Researcher: The target is a twinfilin-1-like protein from Takifugu: MFKGMDVPVGQELKDLFAKFFNGDKYGVIKITIQENELWAGSFKEFTESRDQDIESAVLPLLDDDASCYILYRLGFPGSGYYLWVYLCWVPVQISKGEKMMYLSSRAKLREEFGSGFIFREFNPETKEEVVSGFESILADWQRKNGRS

The starting binder is a nanobody, numbered sequentially rather than by an antibody scheme: QVQLQESGGGLVMTGGSLRLSCAVSGRSFSRYVIAWFRQAPGKEREFVSGMNGSGSTTYSADSVKDRFTISRDKTKNTVYLQMNSLKPEDTAVYYCAAVSLKVDFVPTDLELYLYWGQGTQVTVSS

Here is the predicted structure of the unmutated complex.
Amino acid sequence: MFKGMDVPVGQELKDLFAKFFNGDKYGVIKITIQENELWAGSFKEFTESRDQDIESAVLPLLDDDASCYILYRLGFPGSGYYLWVYLCWVPVQISKGEKMMYLSSRAKLREEFGSGFIFREFNPETKEEVVSGFESILADWQRKNGRS
Amino acid sequence: QVQLQESGGGLVMTGGSLRLSCAVSGRSFSRYVIAWFRQAPGKEREFVSGMNGSGSTTYSADSVKDRFTISRDKTKNTVYLQMNSLKPEDTAVYYCAAVSLKVDFVPTDLELYLYWGQGTQVTVSS
């Protein structure tokens, strides 16, 4: 296939990433592929500490019959900038074609957001995997940044 | 490269009507959430009314929801704000704004909107 399975990142999405990256208002961004193009969709403000809870911030954005990407902002970096968790939601009910499209487009989206700002990435197929994956990642984050 | 151009502002008496236009060029308006904001003298810019790219969802601020209607014309790639029963409190510069989002709601946070028109003055006299 001469275009491959990956989807291009448009200038409008790049502009929106710059806005989210430079602010501290929004801590979750949902991204989807629609008509062979990446679109920003739903997002979550991190105004209070409980806004960062995975059950309120991430799980409501996940449809059982549709794939998406989630960028989730980790708290309080020691380095002066935020790091992010990048997940590719590929639920068990989606077609193999949709799964391949989302998995193959991961790298281009990561590069455009900024690979150096991604702490961890994973590709859960169930909401249980989302929760357990985040728990593991957050424990690693705390170990590296919050143990003192 | 999307560009927005407002028109239709002017002076109108209390109780009157105006229709504002936001001509979208460079891209189809269906790519964007498009919203109207306004800024009265000495006040912060505030959300008025908006429409998502598909046109399936509109949302208007409580202060105008019974008087203002947002609509669009695909052949002209133009979004309209019909303003009825105008009050002196509606006096402001009205701005058209856009952001490329695939959503079934209309964000009201002006910081999300990346592309802005120049504004058009609406003055409602008693």

Where do they meet?

Modeller: Every structure and every verdict on binding here comes from prediction, not measurement. The site combines the target's helical residues E12, D15, L16, K19 and F20, loop residues K25 and Y26, and a strand carrying W39 to F43. The binder's CDR3 follows that strand and reaches across to the helix, while its CDR1 arginines, R27 and R31, meet a patch of target glutamates.

Researcher: What does S100->A in CDR3 do?

Modeller: It ties with the starting design in silico, so it is not kept. Alanine rests against target E12 as serine does, suggesting that the hydroxyl adds little.

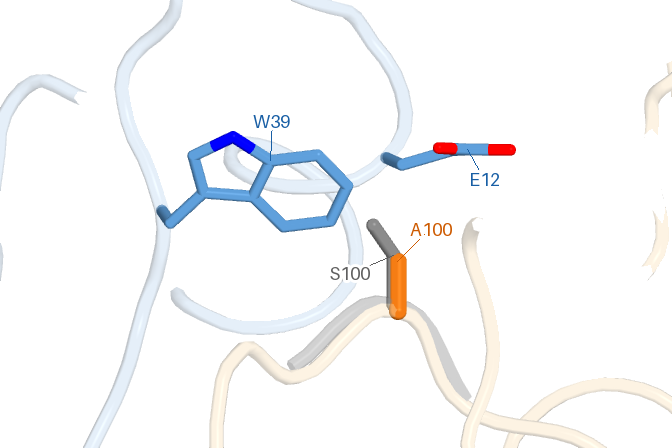
S100->A near target E12 and W39, with the old side chain gray, the new one orange and target residues blue. The close-ups each come from a single predicted structure, whose polar contacts are dashed; the text counts only contacts that most of the models share.

Researcher: And E111->D, further along CDR3?

Modeller: Again the prediction is about level, and the start remains the current lead. The shorter acid keeps the backbone hydrogen bond to target K19 and adds a salt bridge to K25, with no evident benefit.

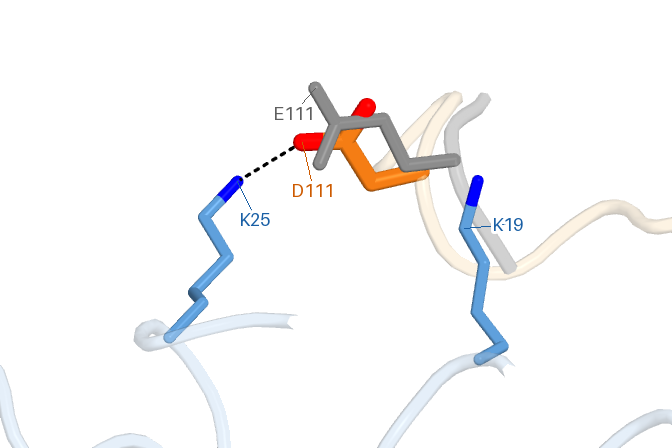
E111->D beside target K19 and K25.

Researcher: How does Y115->G fare?

Modeller: It underperforms badly in silico. This CDR3 tyrosine lies against target E12 and hydrogen-bonds to D15. Glycine has no side chain for either job, which may be why the variant cannot be placed reliably.

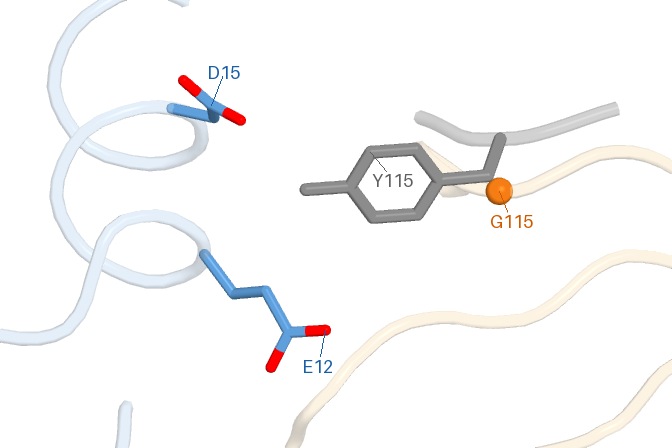
Y115->G with target E12 and D15.

Researcher: What about K102->R with L114->N?

Modeller: The pair underperforms by a wide margin in silico, leaving the complex uncertain. Binder K102 touches target Q34 and W39 and pairs backbones with A40, while L114 covers target D15, L16 and K19. Polar asparagine may cover that helix poorly, but either replacement could be responsible.

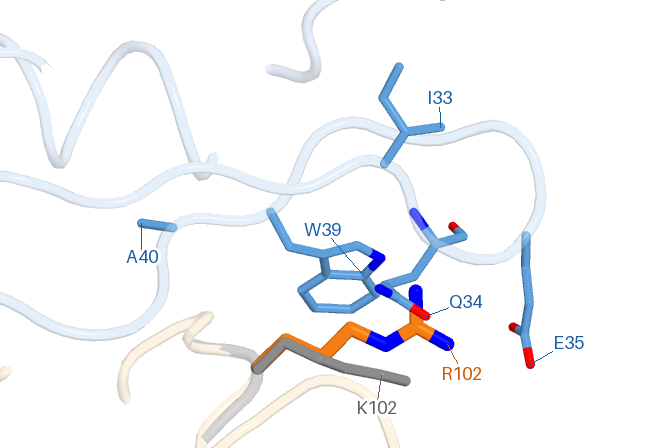
K102->R overlaid on the earlier design's pose, near target Q34, W39 and A40.

Researcher: Does V103->T change anything?

Modeller: It roughly matches the current lead in silico and is not adopted. Threonine, branched like valine, sits against target G41 in the same way. Binder D109 is no longer close to the like-charged target E45, without apparent gain.

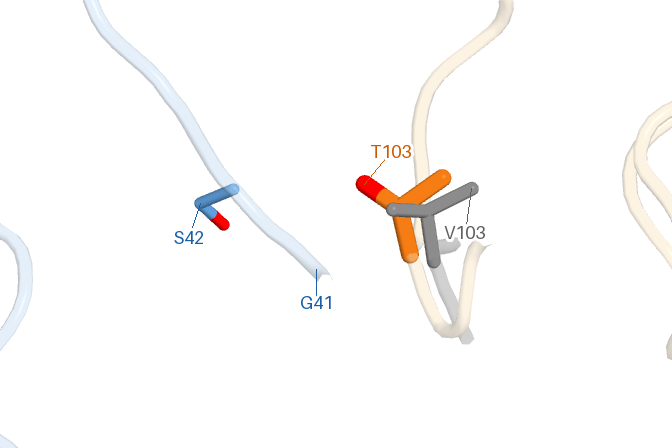
V103->T next to target G41 and S42.

Researcher: Suppose S100->A comes with L101->A?

Modeller: That variant outperforms the start in silico and becomes the current lead. A100 still meets target E12, and A101 keeps target A40 but gives up leucine's contact with F43. Binder E111 also loses its hydrogen bond to target K19. Since S100->A alone is neutral, L101->A probably matters, alone or in combination, though these lost contacts do not explain a gain.

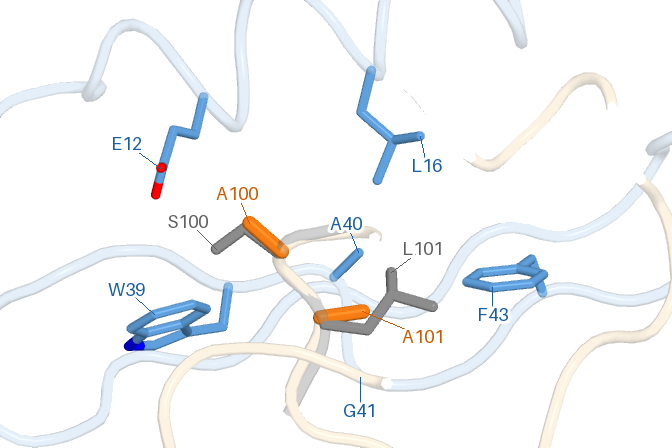
S100->A and L101->A among target E12, W39, A40 and F43.

Researcher: What happens with A101->G?

Modeller: In silico it underperforms heavily. Alanine's methyl touches target A40, and glycine yields no dependable arrangement. With both leucine and alanine accommodated here, the loop may need some side chain for contact or to limit flexibility.

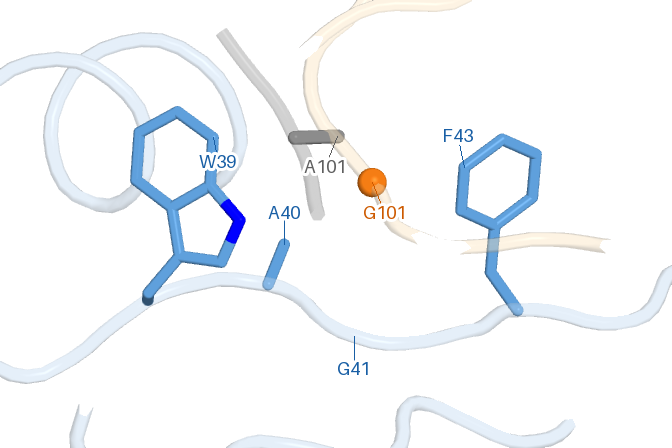
A101->G by target W39, A40, G41 and F43.

Researcher: And L112->Y?

Modeller: This variant greatly underperforms the current lead in silico, with no trustworthy placement. The CDR3 leucine nestles among target F20, Y26 and F43. Tyrosine is larger, more rigid and polar at its tip, so it plausibly fits this aromatic cluster poorly.

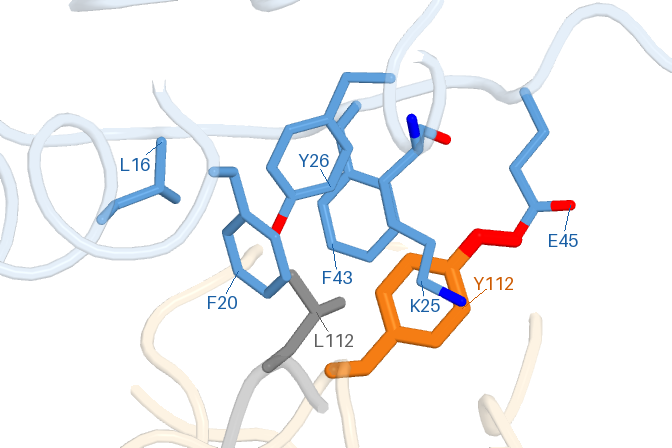
L112->Y amid target F20, Y26 and F43.

Researcher: How about R31->S together with A100->Y?

Modeller: Together they underperform sharply in silico, and the binding geometry is unresolved. In the starting complex, R31 forms salt bridges with target E12 and E37 and leans on W39. Serine lacks that charge and reach, while tyrosine might crowd A100's place against target E12. The effects cannot be separated.

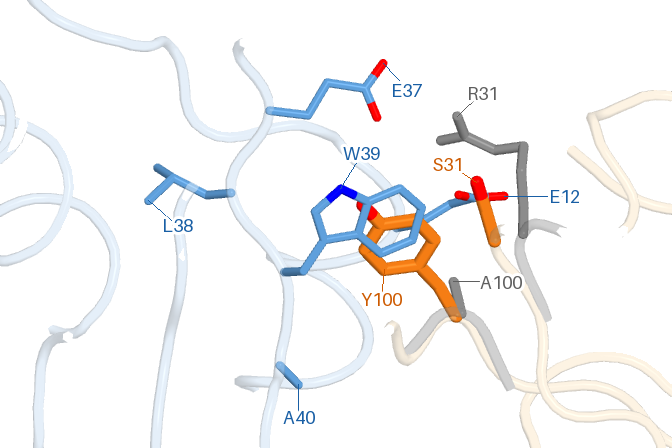
R31->S and A100->Y overlaid on the earlier design's pose, near target E12, E37 and W39.

Researcher: What comes of L110->I in CDR3?

Modeller: It outperforms the current lead in silico and is carried forward. Neither side chain contacts the target consistently, but binder R31 gains a hydrogen bond to the backbone of target Q34. The benefit may be indirect, perhaps through the shape of the loop.

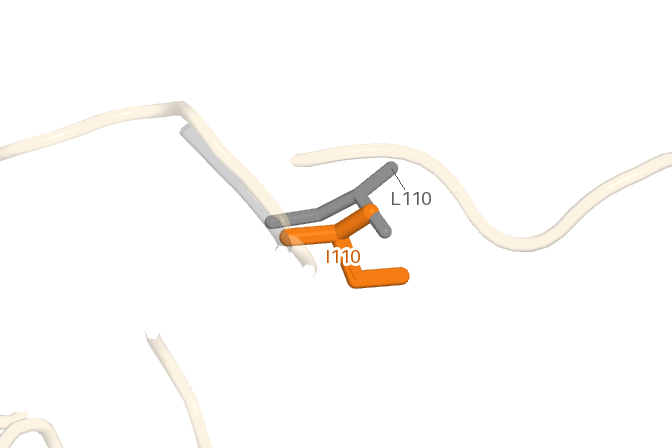
L110->I, with no target residue close enough to draw.

Researcher: And V103->P plus Y115->R?

Modeller: That combination underperforms severely in silico and has no credible docked structure. V103 now lies against target S42, where proline could distort the binder's backbone. Arginine replaces the tyrosine that meets target E12 and D15. Its charge looks suitable for those acids, but the pair cannot show its individual effect.

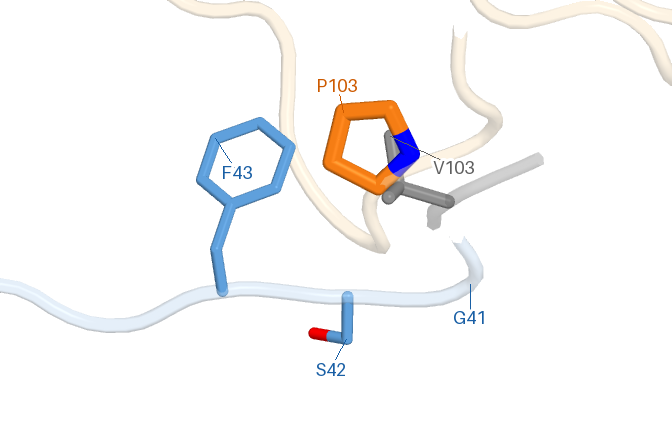
V103->P overlaid on the earlier design's pose, along target G41, S42 and F43.

Researcher: What about A100->G with K102->R?

Modeller: The variant underperforms in silico. R102 keeps the backbone pairing with target A40 and gains a salt bridge to E35, but G100 only grazes target E12 and W39, where alanine sits snugly. Binder R31 also loses hydrogen bonds to target Q34 and W39. These losses may outweigh the new contacts, though neither replacement is isolated.

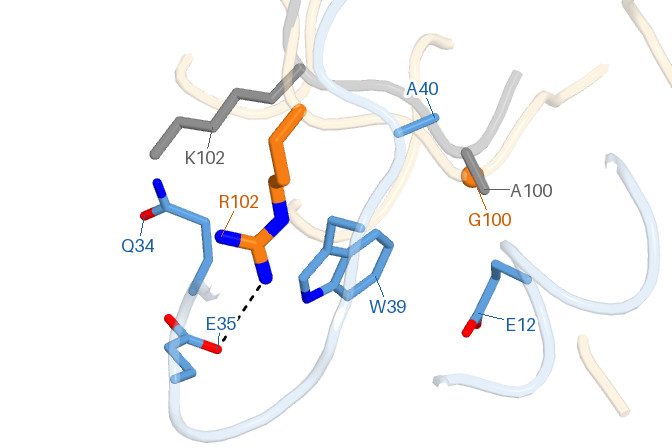
A100->G and K102->R with target E12, E35, W39 and A40.

Researcher: How does R31->D do by itself?

Modeller: It underperforms markedly in silico. In the current lead, arginine makes salt bridges with target E35 and E37. Aspartate still touches target W39, but loses those bridges and puts negative charge beside E35. This acidic patch appears to favor a positive partner.

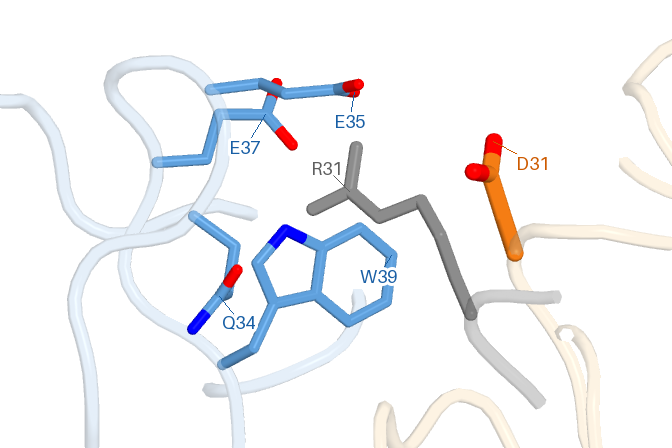
R31->D facing target Q34, E35, E37 and W39.

Researcher: And F105->M combined with L112->Y?

Modeller: This pair also underperforms greatly in silico, and its position on the target is uncertain. Both original residues contact target F43, and L112 also meets Y26. Since L112->Y alone is very damaging in an earlier lead, it could account for this, leaving methionine's effect unknown.

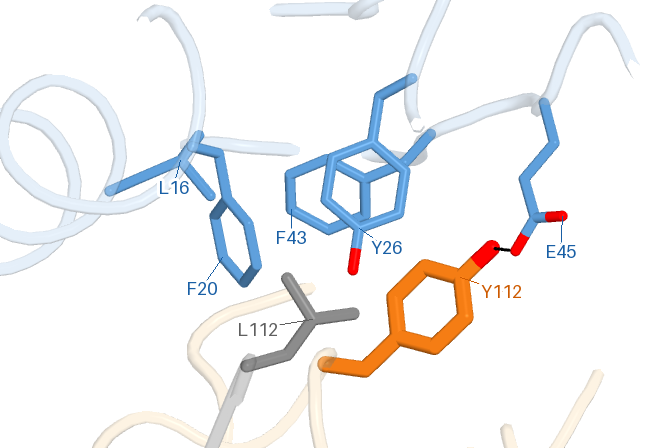
L112->Y near target L16, F20, Y26 and F43.

Researcher: What does V103->T with Y113->F give?

Modeller: It outperforms the current lead in silico and takes its place. T103 stays against target S42, which gains backbone and side-chain hydrogen bonding from binder D104 and contact from F105. Some contacts disappear, including binder Y32's hydrogen bond to target E12. Neither residue at CDR3 position 113 touches the target steadily. V103->T alone is neutral in the starting design, so F113 may help indirectly, but the changed background leaves the credit unsettled.

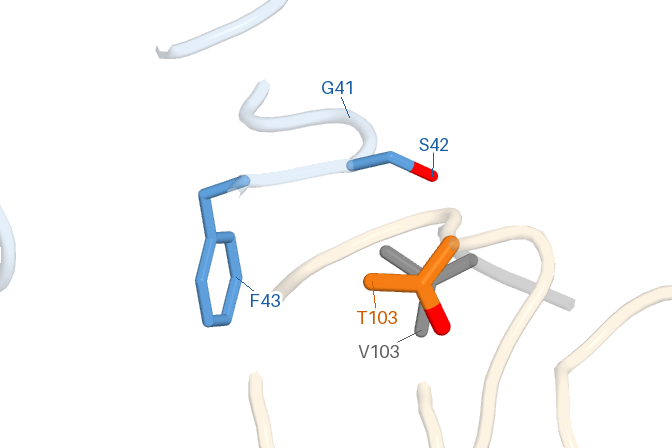
V103->T alongside target G41, S42 and F43.

Researcher: And E111->V with L112->D?

Modeller: In silico the variant underperforms drastically, with no reliable complex. Binder E111 rests on target F20, and L112 on F20 and F43. Burying aspartate among those rings is probably costly, although valine may contribute too.

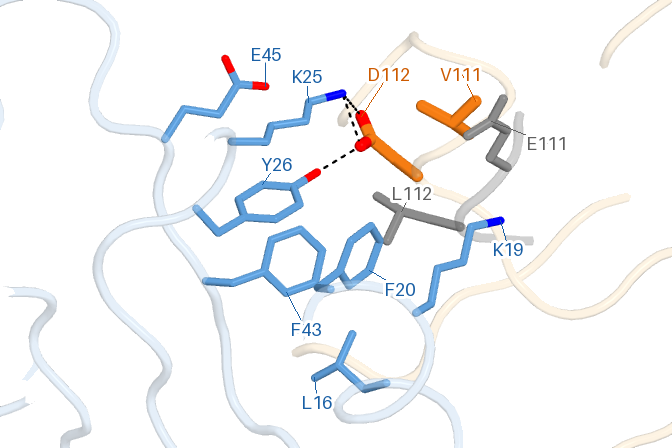
E111->V and L112->D near target K19, F20, Y26 and F43.

Researcher: Which design is best overall?

Modeller: The one carrying S100->A, L101->A, V103->T, L110->I and Y113->F. It far outperforms the start in silico, and its interface is predicted with confidence.

Its sequence is: QVQLQESGGGLVMTGGSLRLSCAVSGRSFSRYVIAWFRQAPGKEREFVSGMNGSGSTTYSADSVKDRFTISRDKTKNTVYLQMNSLKPEDTAVYYCAAVAAKTDFVPTDIELFLYWGQGTQVTVSS

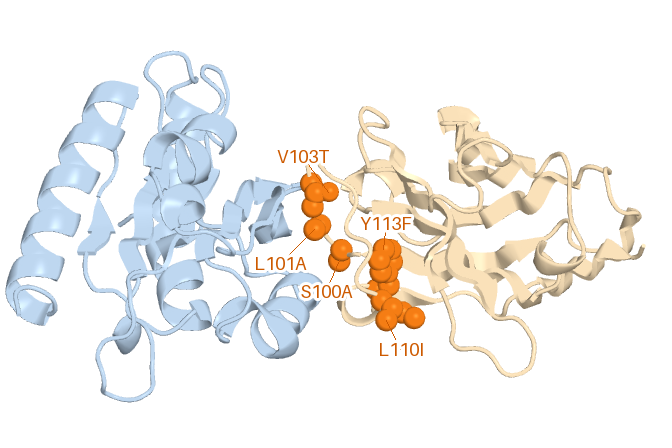
The final complex, with the target pale blue, the binder pale orange and side chains that differ from the start as orange spheres.

Researcher: So what does this target want from a binder?

Modeller: The predictions favor positive charge in CDR1, where R27 and R31 meet the target's acidic E12, E35 and E37 and lie against W39. In CDR3, they favor small alanines at 100 and 101, followed by a stretch that hydrogen-bonds along the target strand, from K102 to target A40 and from D104 to target S42. Position 103 accepts valine or threonine. Hydrophobic F105 and L112 cover the target's aromatic patch around F43 and F20, while L114 and Y115 lie on its helix. Conservative replacements away from the contact surface, such as isoleucine at 110, can also help.

They disfavor an acid at 31, glycine at 101 or 115, and tyrosine at 112. Proline at 103 and aspartate at 112 are suspect too, but appear only in paired replacements. An added salt bridge does not by itself improve predicted binding, so preserving the close nonpolar fit looks the safer priority.